# Nanobody design against a Sphingomonadaceae DUF2188 domain-containing protein

The target is a DUF2188 domain-containing protein from Sphingomonadaceae: MVEIIPFRPAALRSAGHRVDVHDFVRIWVVVVWRGRAVLSQREFPEREDAVTYAQQRACELECSLIHHPTCAGGGSH

The starting nanobody, numbered sequentially along its chain, is: QVQLQESGGGLVQPGGSLRLSCAASGTDFSLAIVGWYRQAPGKERELVASIFTGDRKLYAESVEGRFTISRDNVKNTLYLQMNSLKPEDTAMYYCRDMLDLSWGQGTQVTVSS

A model of the two together, with the target as the first chain:
């Protein structure tokens, strides 16, 4: 599920967290952001492991999880 | 307000080379996770290459060994060197800043015999 973050003042957005998942078919990269800083970046050889980790981090940080698809734009989020 | 401008596309014969550029303003590419996507006519936009933290570069399998992503932090510019081009590489190419979810305008690459 991709969540669209409502408008926030720039200062508040810079303090927020977000978890991103990037799919390169045989490797998945999970990035955890705080503001503009990368808190962590992990690579996974299996999609389910990446998604599970990303969901856990997003839950712990009470933040959005964004899946970066192999196909941009599409219909799925 | 992040603004991204792609350039360097064109018409090239199979086996040829092109170098795409993406100039950025409103963001610092040296701190960003950045990448290139492409969209061929009638197809979905697909990931081509990205630079993650620690200069970790990842490529789609279809371009690995032929394309090289890089950036110039002084010029705040992202590059895609495309070698051994094939007709299947024909697409509109977009750069992207992953933090701000920003897209560029795109630059057309056409590879035809």
């Amino acid at each position: 599920m991709v969540e669209i973050i409502p408008f926030r003042p720039a200062a508040l957005r810079s303090a927020g967290h977000r978890v991103d998942v990037h799919d390169f078919v045989r490797i998945w990269v999970v990035v955890v952001w705080r503001g503009r800083a990368v808190l962590s970046q992990r690579e996974f050889p299996e999609r389910e492991d990446a998604v599970t980790y990303a969901q856990q981090r997003a839950c712990e940080l009470e933040c959005s999880l964004i899946h970066h698809p192999t196909c941009a734009g599409g219909g799925s989020h | 307000q992040v603004q991204l401008q792609e350039s360097g596309g064109g018409l090239v014969q199979p086996g040829g080379s092109l170098r795409l550029s993406c100039a950025a303003s409103g963001t610092d590419f040296s701190l960003a996770i950045v990448g290139w996507y492409r969209q061929a006519p009638g197809k979905e936009r697909e990931l081509v290459a990205s630079i993650f933290t620690g200069d970790r570069k990842l490529y789609a399998e279809s371009v690995e060994g032929r394309f090289t992503i890089s950036r110039d932090n002084v010029k705040n510019t992202l590059y895609l060197q495309m070698n051994s081009l094939k007709p299947e590489d024909t697409a509109m190419y977009y750069c992207r800043d992953m933090l701000d979810l920003s897209w560029g305008q795109g630059t057309q690459v056409t590879v035809s015999s």

All structures and binding effects here are model predictions, with no laboratory measurement behind them.

## The CDR loops against the target's strands

The first design mutates the binder's phenylalanine 52 to tyrosine, and predicted binding is much weaker. In the starting sequence, this CDR2 ring sits among the target's His22, Phe24, Val29, Val31 and Gln41. With tyrosine, the model cannot place the nanobody reliably. The only addition is a hydroxyl, which suggests that this largely nonpolar site lacks either room or a hydrogen-bonding partner for it.

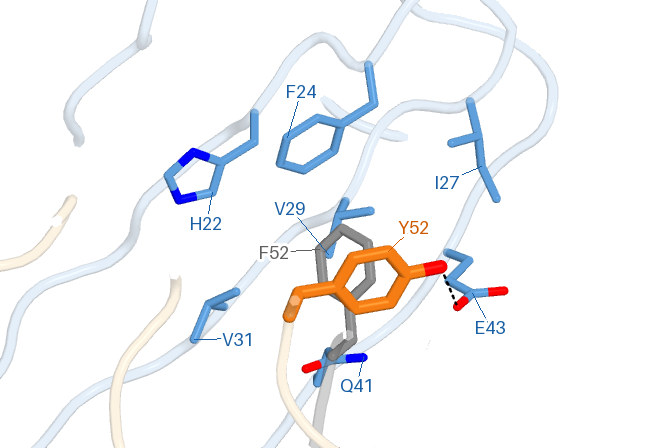
Phenylalanine 52 to tyrosine near the target's His22, Phe24, Val29, Val31 and Gln41, with the old side chain in gray, the new one in orange and target residues in blue. The close-ups each come from a single predicted structure, whose polar contacts are dashed; the discussion ignores those that don't recur across predictions.

Changing leucine 101 to phenylalanine in CDR3 is computed to be strongly unfavorable. The leucine rests against the target's Arg18, and the mutant has no dependable bound structure. Aromatic rings can stack on arginine, but this spot may depend more on the leucine's particular shape.

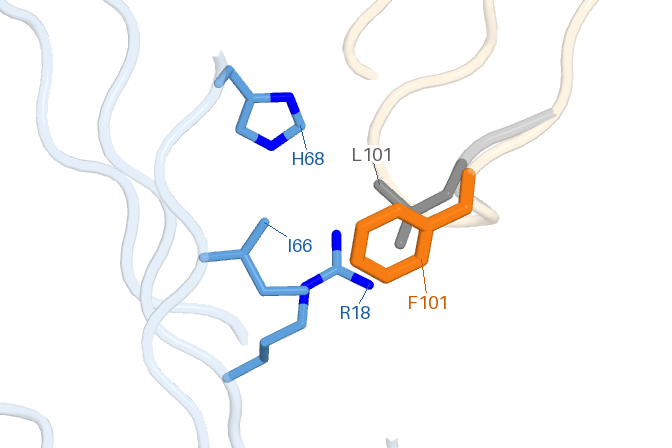
Leucine 101 to phenylalanine, overlaid on the parent pose, with the target's Arg18, Ile66 and His68.

Predicted binding is also far weaker when methionine 98 goes to leucine. This CDR3 methionine touches the target's His22 and forms a backbone hydrogen bond with its Arg18. The leucine design yields no trustworthy complex. Leucine is similarly hydrophobic but shorter and branched, so it may lack the reach this position needs.

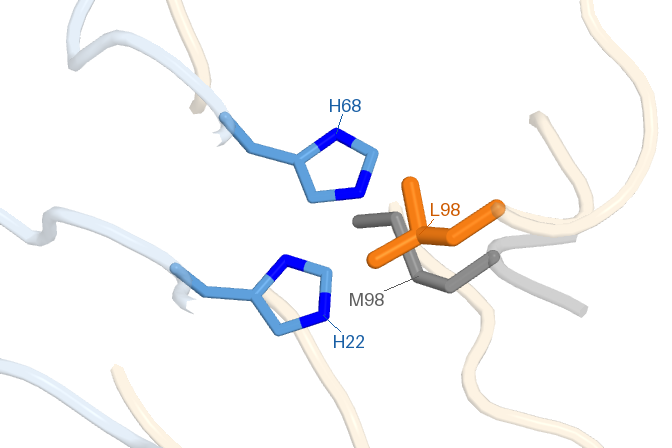
Methionine 98 to leucine beside the target's His22 and His68.

In CDR1, isoleucine 33 to methionine makes predicted binding much weaker. The isoleucine lies against a hydrophobic patch formed by the target's Val31, Trp33 and Val38, and once it is replaced the binding arrangement becomes uncertain. A long, flexible side chain may suit this patch less well than a compact one.

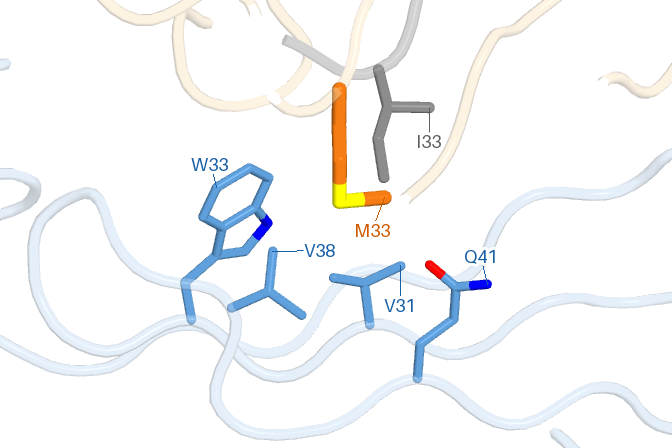
Isoleucine 33 to methionine with the target's Val31, Trp33, Val38 and Gln41.

## CDR2 near the target's Ile27 and Glu43

The mutation of leucine 58 to tryptophan is computed to be highly unfavorable. The binder's Leu58 makes nonpolar contact with Phe24 and Ile27 in a target loop. No convincing placement emerges for the mutant, possibly because the large indole cannot fit where the leucine does.

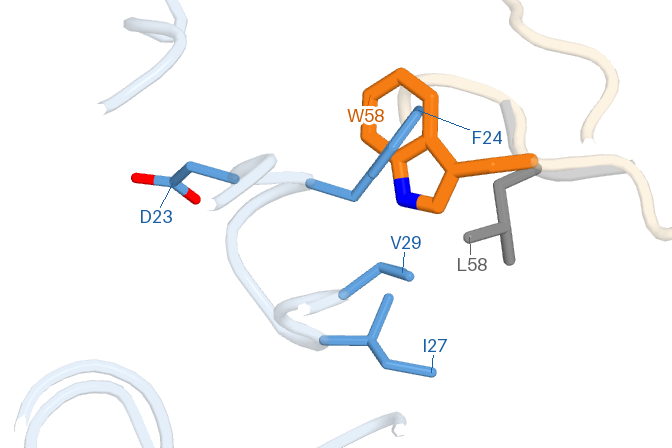
Leucine 58 to tryptophan, superimposed on the parent pose, near the target's Asp23, Phe24, Ile27 and Val29.

With arginine 56 changed to proline, predicted binding is far weaker. The arginine forms a salt bridge with the target's Glu43, whereas the proline design does not settle into a reliable complex. Losing the positive charge is a plausible cause, and proline's restricted backbone could also disturb CDR2.

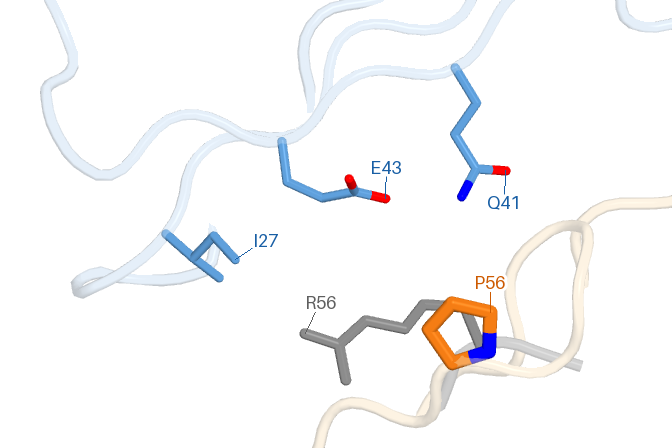
Arginine 56 to proline alongside the target's Ile27, Gln41 and Glu43.

## CDR3 along the target's Arg18

Leucine 99 to aspartate gives much weaker predicted binding. The binder's Leu99 hydrogen-bonds through its backbone to the target's Arg18, and its side chain lies against the target's Trp33 and Arg36. The model is unsure where the mutant sits. An acid might seem attractive near arginines, but the binder's Asp100 already pairs with Arg36, and position 99 probably serves to cover nonpolar surface.

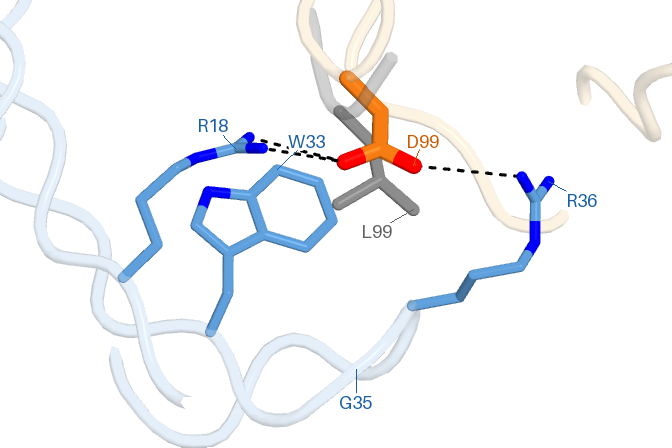
Leucine 99 to aspartate among the target's Arg18, Trp33, Gly35 and Arg36.

Replacing leucine 101 with tryptophan is computed to be very unfavorable. The parent's contact with the target's Arg18 gives way to a poorly defined complex, as it does with phenylalanine. Neither ring appears able to stand in for the branched aliphatic side chain.

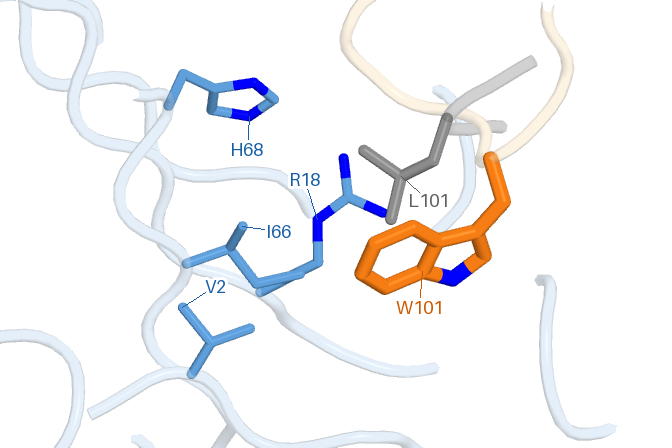
Leucine 101 to tryptophan, laid over the parent pose, with the target's Val2, Arg18, Ile66 and His68.

Methionine 98 to tyrosine gives much stronger predicted binding, and this design becomes the parent sequence. The tyrosine keeps the backbone hydrogen bond to the target's Arg18 and the contact with His22, and it also reaches the target's His68. Elsewhere, the binder's framework Tyr37 gains a hydrogen bond to the backbone of the target's Pro69. A long, flat aromatic side chain seems well suited to spanning the histidines, which would fit the poor result with the shorter leucine.

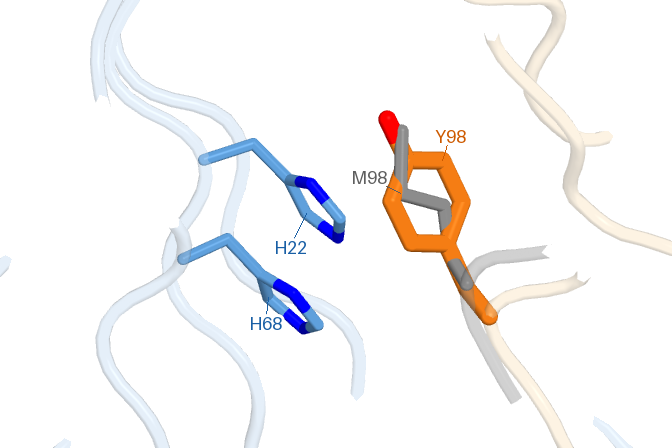
Methionine 98 to tyrosine beside the target's His22 and His68.

## CDR1 and CDR2 around the target's Gln41

On the parent sequence that carries Tyr98, phenylalanine 52 to tyrosine again makes predicted binding far weaker. The phenylalanine still occupies the site formed by the target's His22, Phe24, Val29, Val31 and Gln41, and the tyrosine again leaves the complex unresolved. The same result in both backgrounds points to a local intolerance of the hydroxyl.

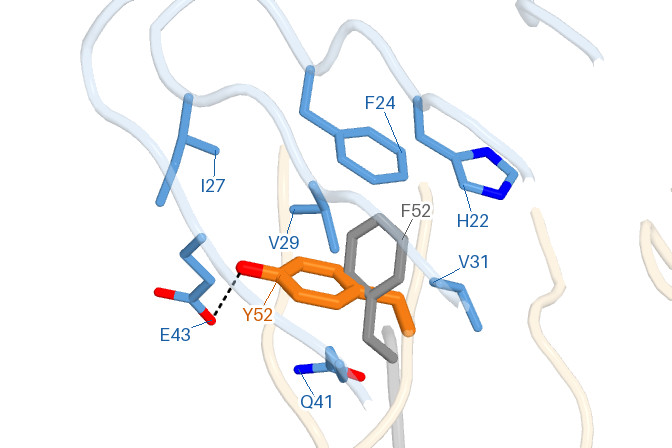
Phenylalanine 52 to tyrosine in the Tyr98 background, with the target's His22, Phe24, Val29, Val31 and Gln41.

Trimming threonine 53 to serine is computed to be strongly unfavorable. This CDR2 threonine touches the target's Val38 and Gln41, and hydrogen-bonds to Gln41 through both backbone and side chain. Serine retains a hydroxyl, yet the model finds no secure binding position. The missing methyl group may be needed to fill space by Val38 and to keep the hydroxyl oriented.

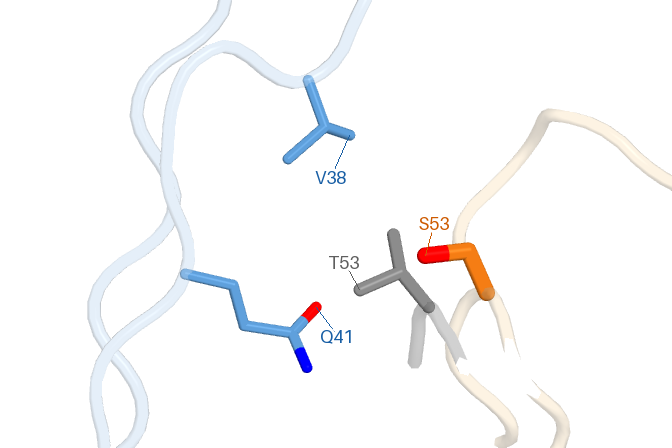
Threonine 53 to serine, overlaid on the parent pose, next to the target's Val38 and Gln41.

When isoleucine 33 becomes proline, predicted binding is stronger, and the parent sequence now carries both Pro33 and Tyr98. The proline stays against the target's Trp33 and Val38 but gives up the isoleucine's contact with Val31, so the contacts alone do not explain the gain. Its compact ring may steady the end of CDR1, a reading consistent with the unfavorable result for flexible methionine.

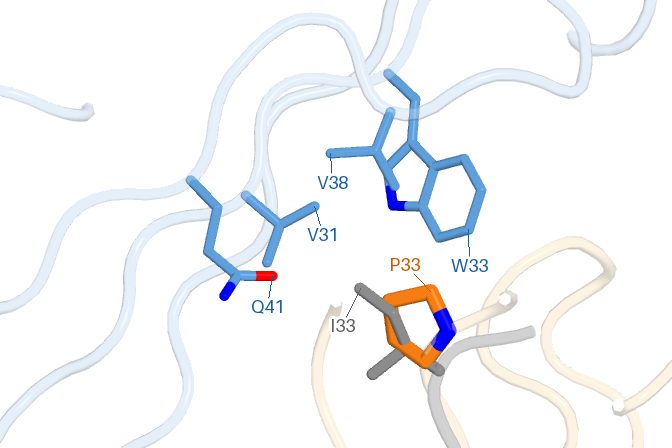
Isoleucine 33 to proline with the target's Val31, Trp33, Val38 and Gln41.

Arginine 56 to phenylalanine leaves predicted binding much weaker. The arginine both lies against the target's Glu43 and forms a salt bridge with it. The ring still touches Glu43 and reaches the target's Ile27, but cannot pair with the charge.

The rest of the interface shifts too. The binder's Thr27 gains a hydrogen bond to the target's Arg36, while its Pro33 and Glu44 pick up the target's Val31 and Ala72, respectively. Meanwhile, the binder's Tyr37 loses its packing with the target's Pro69, and its Leu47 and Ala60 lose the target's Cys71. Since proline also removes the charge and fares badly, the salt bridge is the likeliest requirement.

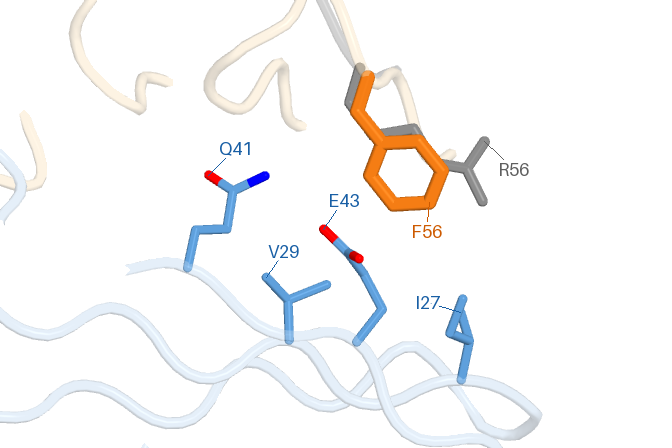
Arginine 56 to phenylalanine near the target's Ile27, Val29, Gln41 and Glu43.

Enlarging phenylalanine 52 to tryptophan is computed to be highly unfavorable. The parent ring's fit among the target's His22, Phe24, Val29, Val31 and Gln41 has no reliable counterpart in the mutant. Tryptophan and tyrosine both add bulk and a polar group, so the site appears closely matched to a plain phenyl ring.

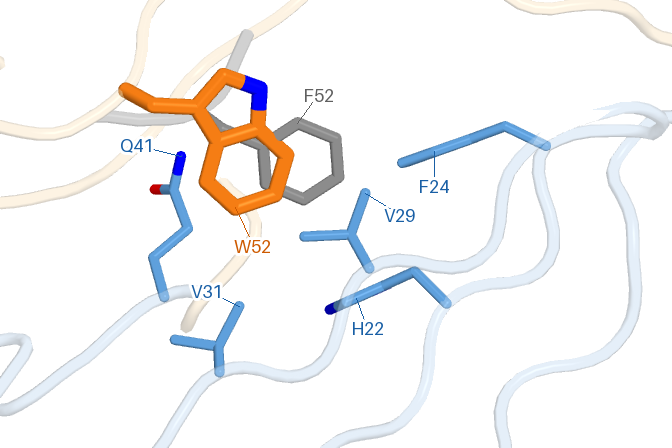
Phenylalanine 52 to tryptophan among the target's His22, Phe24, Val29, Val31 and Gln41.

## The contacts at the target's Arg18 and Phe24

Predicted binding is far weaker for leucine 101 to serine. The leucine lies along the target's Arg18, while the serine design cannot be positioned with any certainty. A small polar residue fares poorly here, as do the larger aromatics, which suggests a need for a medium-sized aliphatic side chain.

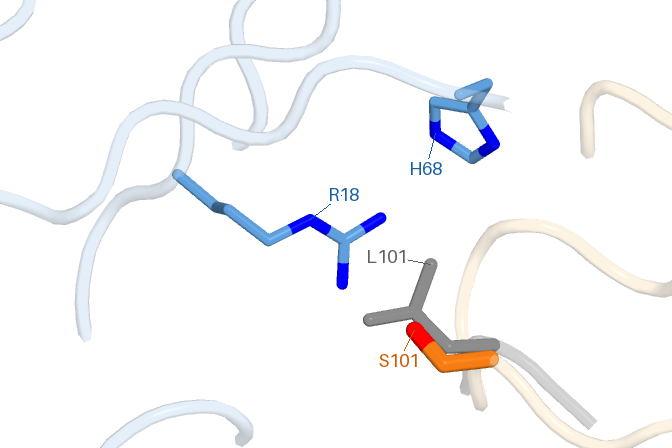
Leucine 101 to serine, superimposed on the parent pose, with the target's Arg18 and His68.

In CDR2, serine 50 to glutamine is computed to be very unfavorable. The serine touches the target's Phe24, and glutamine keeps that contact while adding a hydrogen bond to the target's His22. The binder's Pro33 also gains contact with the target's Val31, but the binder's Arg96 loses its hydrogen bond to the target's His68. The larger side chain may crowd its neighbors, at a cost that the new hydrogen bond does not repay.

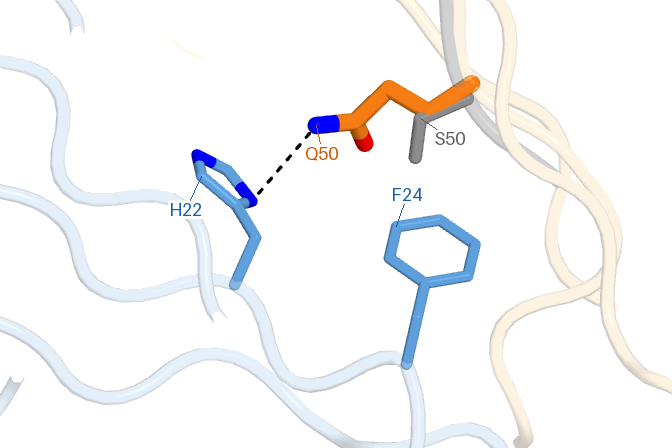
Serine 50 to glutamine beside the target's His22 and Phe24.

Serine 50 to valine likewise makes predicted binding much weaker. A nonpolar residue might look like a better neighbor for the target's Phe24 than serine, but the model produces no credible complex. With polar and nonpolar replacements both unfavorable, limited space is a reasonable inference.

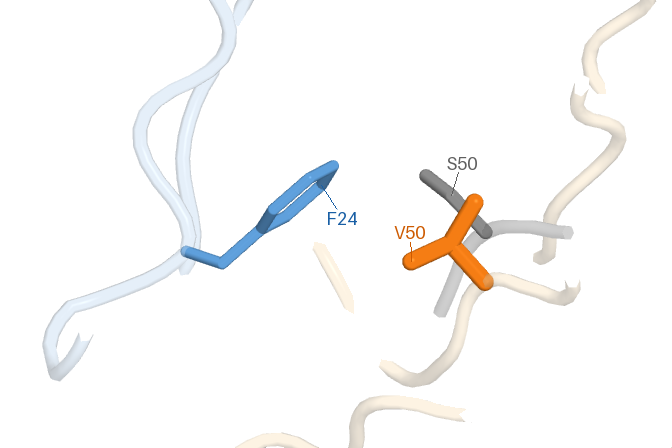
Serine 50 to valine next to the target's Phe24.

## The interface as a whole

The best design combines methionine 98 to tyrosine with isoleucine 33 to proline. Its predicted binding is much stronger than that of the starting nanobody, and its interface is modelled with confidence.

Its sequence is: QVQLQESGGGLVQPGGSLRLSCAASGTDFSLAPVGWYRQAPGKERELVASIFTGDRKLYAESVEGRFTISRDNVKNTLYLQMNSLKPEDTAMYYCRDYLDLSWGQGTQVTVSS

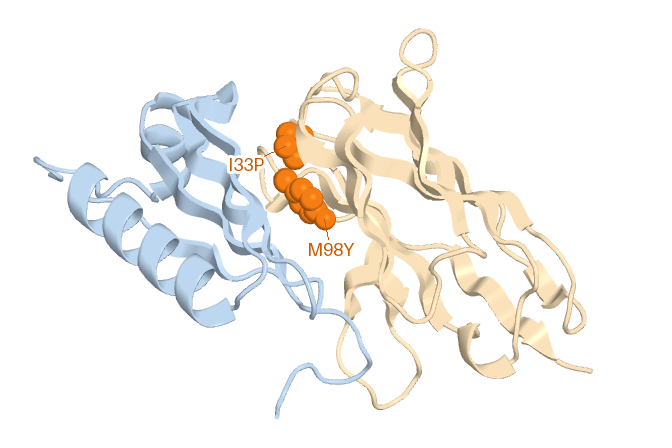
The final complex, with the target in pale blue, the binder in pale orange and the mutated side chains Pro33 and Tyr98 as orange spheres.

In CDR1 and CDR2, the predictions favor closely fitted side chains. The binder's position 52 calls for phenylalanine in the site around the target's Phe24, Val29 and Val31, flanked by a small serine at 50 and leucine at 58. Threonine at 53 supplies both packing and hydrogen bonds at the target's Gln41, and arginine at 56 pairs with its Glu43. Position 33 does best with a compact proline against the target's Trp33 and Val38.

In CDR3, the predictions favor tyrosine at 98, spanning the target's His22 and His68, and leucines at 99 and 101, with the backbone of 98 and 99 bonded to the target's Arg18. Other modelled contacts are not tested by mutation. The binder's Asp100 and Glu61 form salt bridges with the target's Arg36 and Arg26, respectively, and its Arg96 bonds to His68. Its framework Tyr37, Leu47 and Ala60 meet the target loop from Pro69 to Cys71.

The predictions argue against extra bulk at the binder's positions 50, 52, 58 and 101, and against trimming 53 or 101 to serine. They also disfavor removing the charge at 56, adding an acid at 99, and using methionine at 33 or leucine at 98. Even conservative mutations can be costly on this surface, and a new contact is worth judging alongside whatever the rest of the interface loses.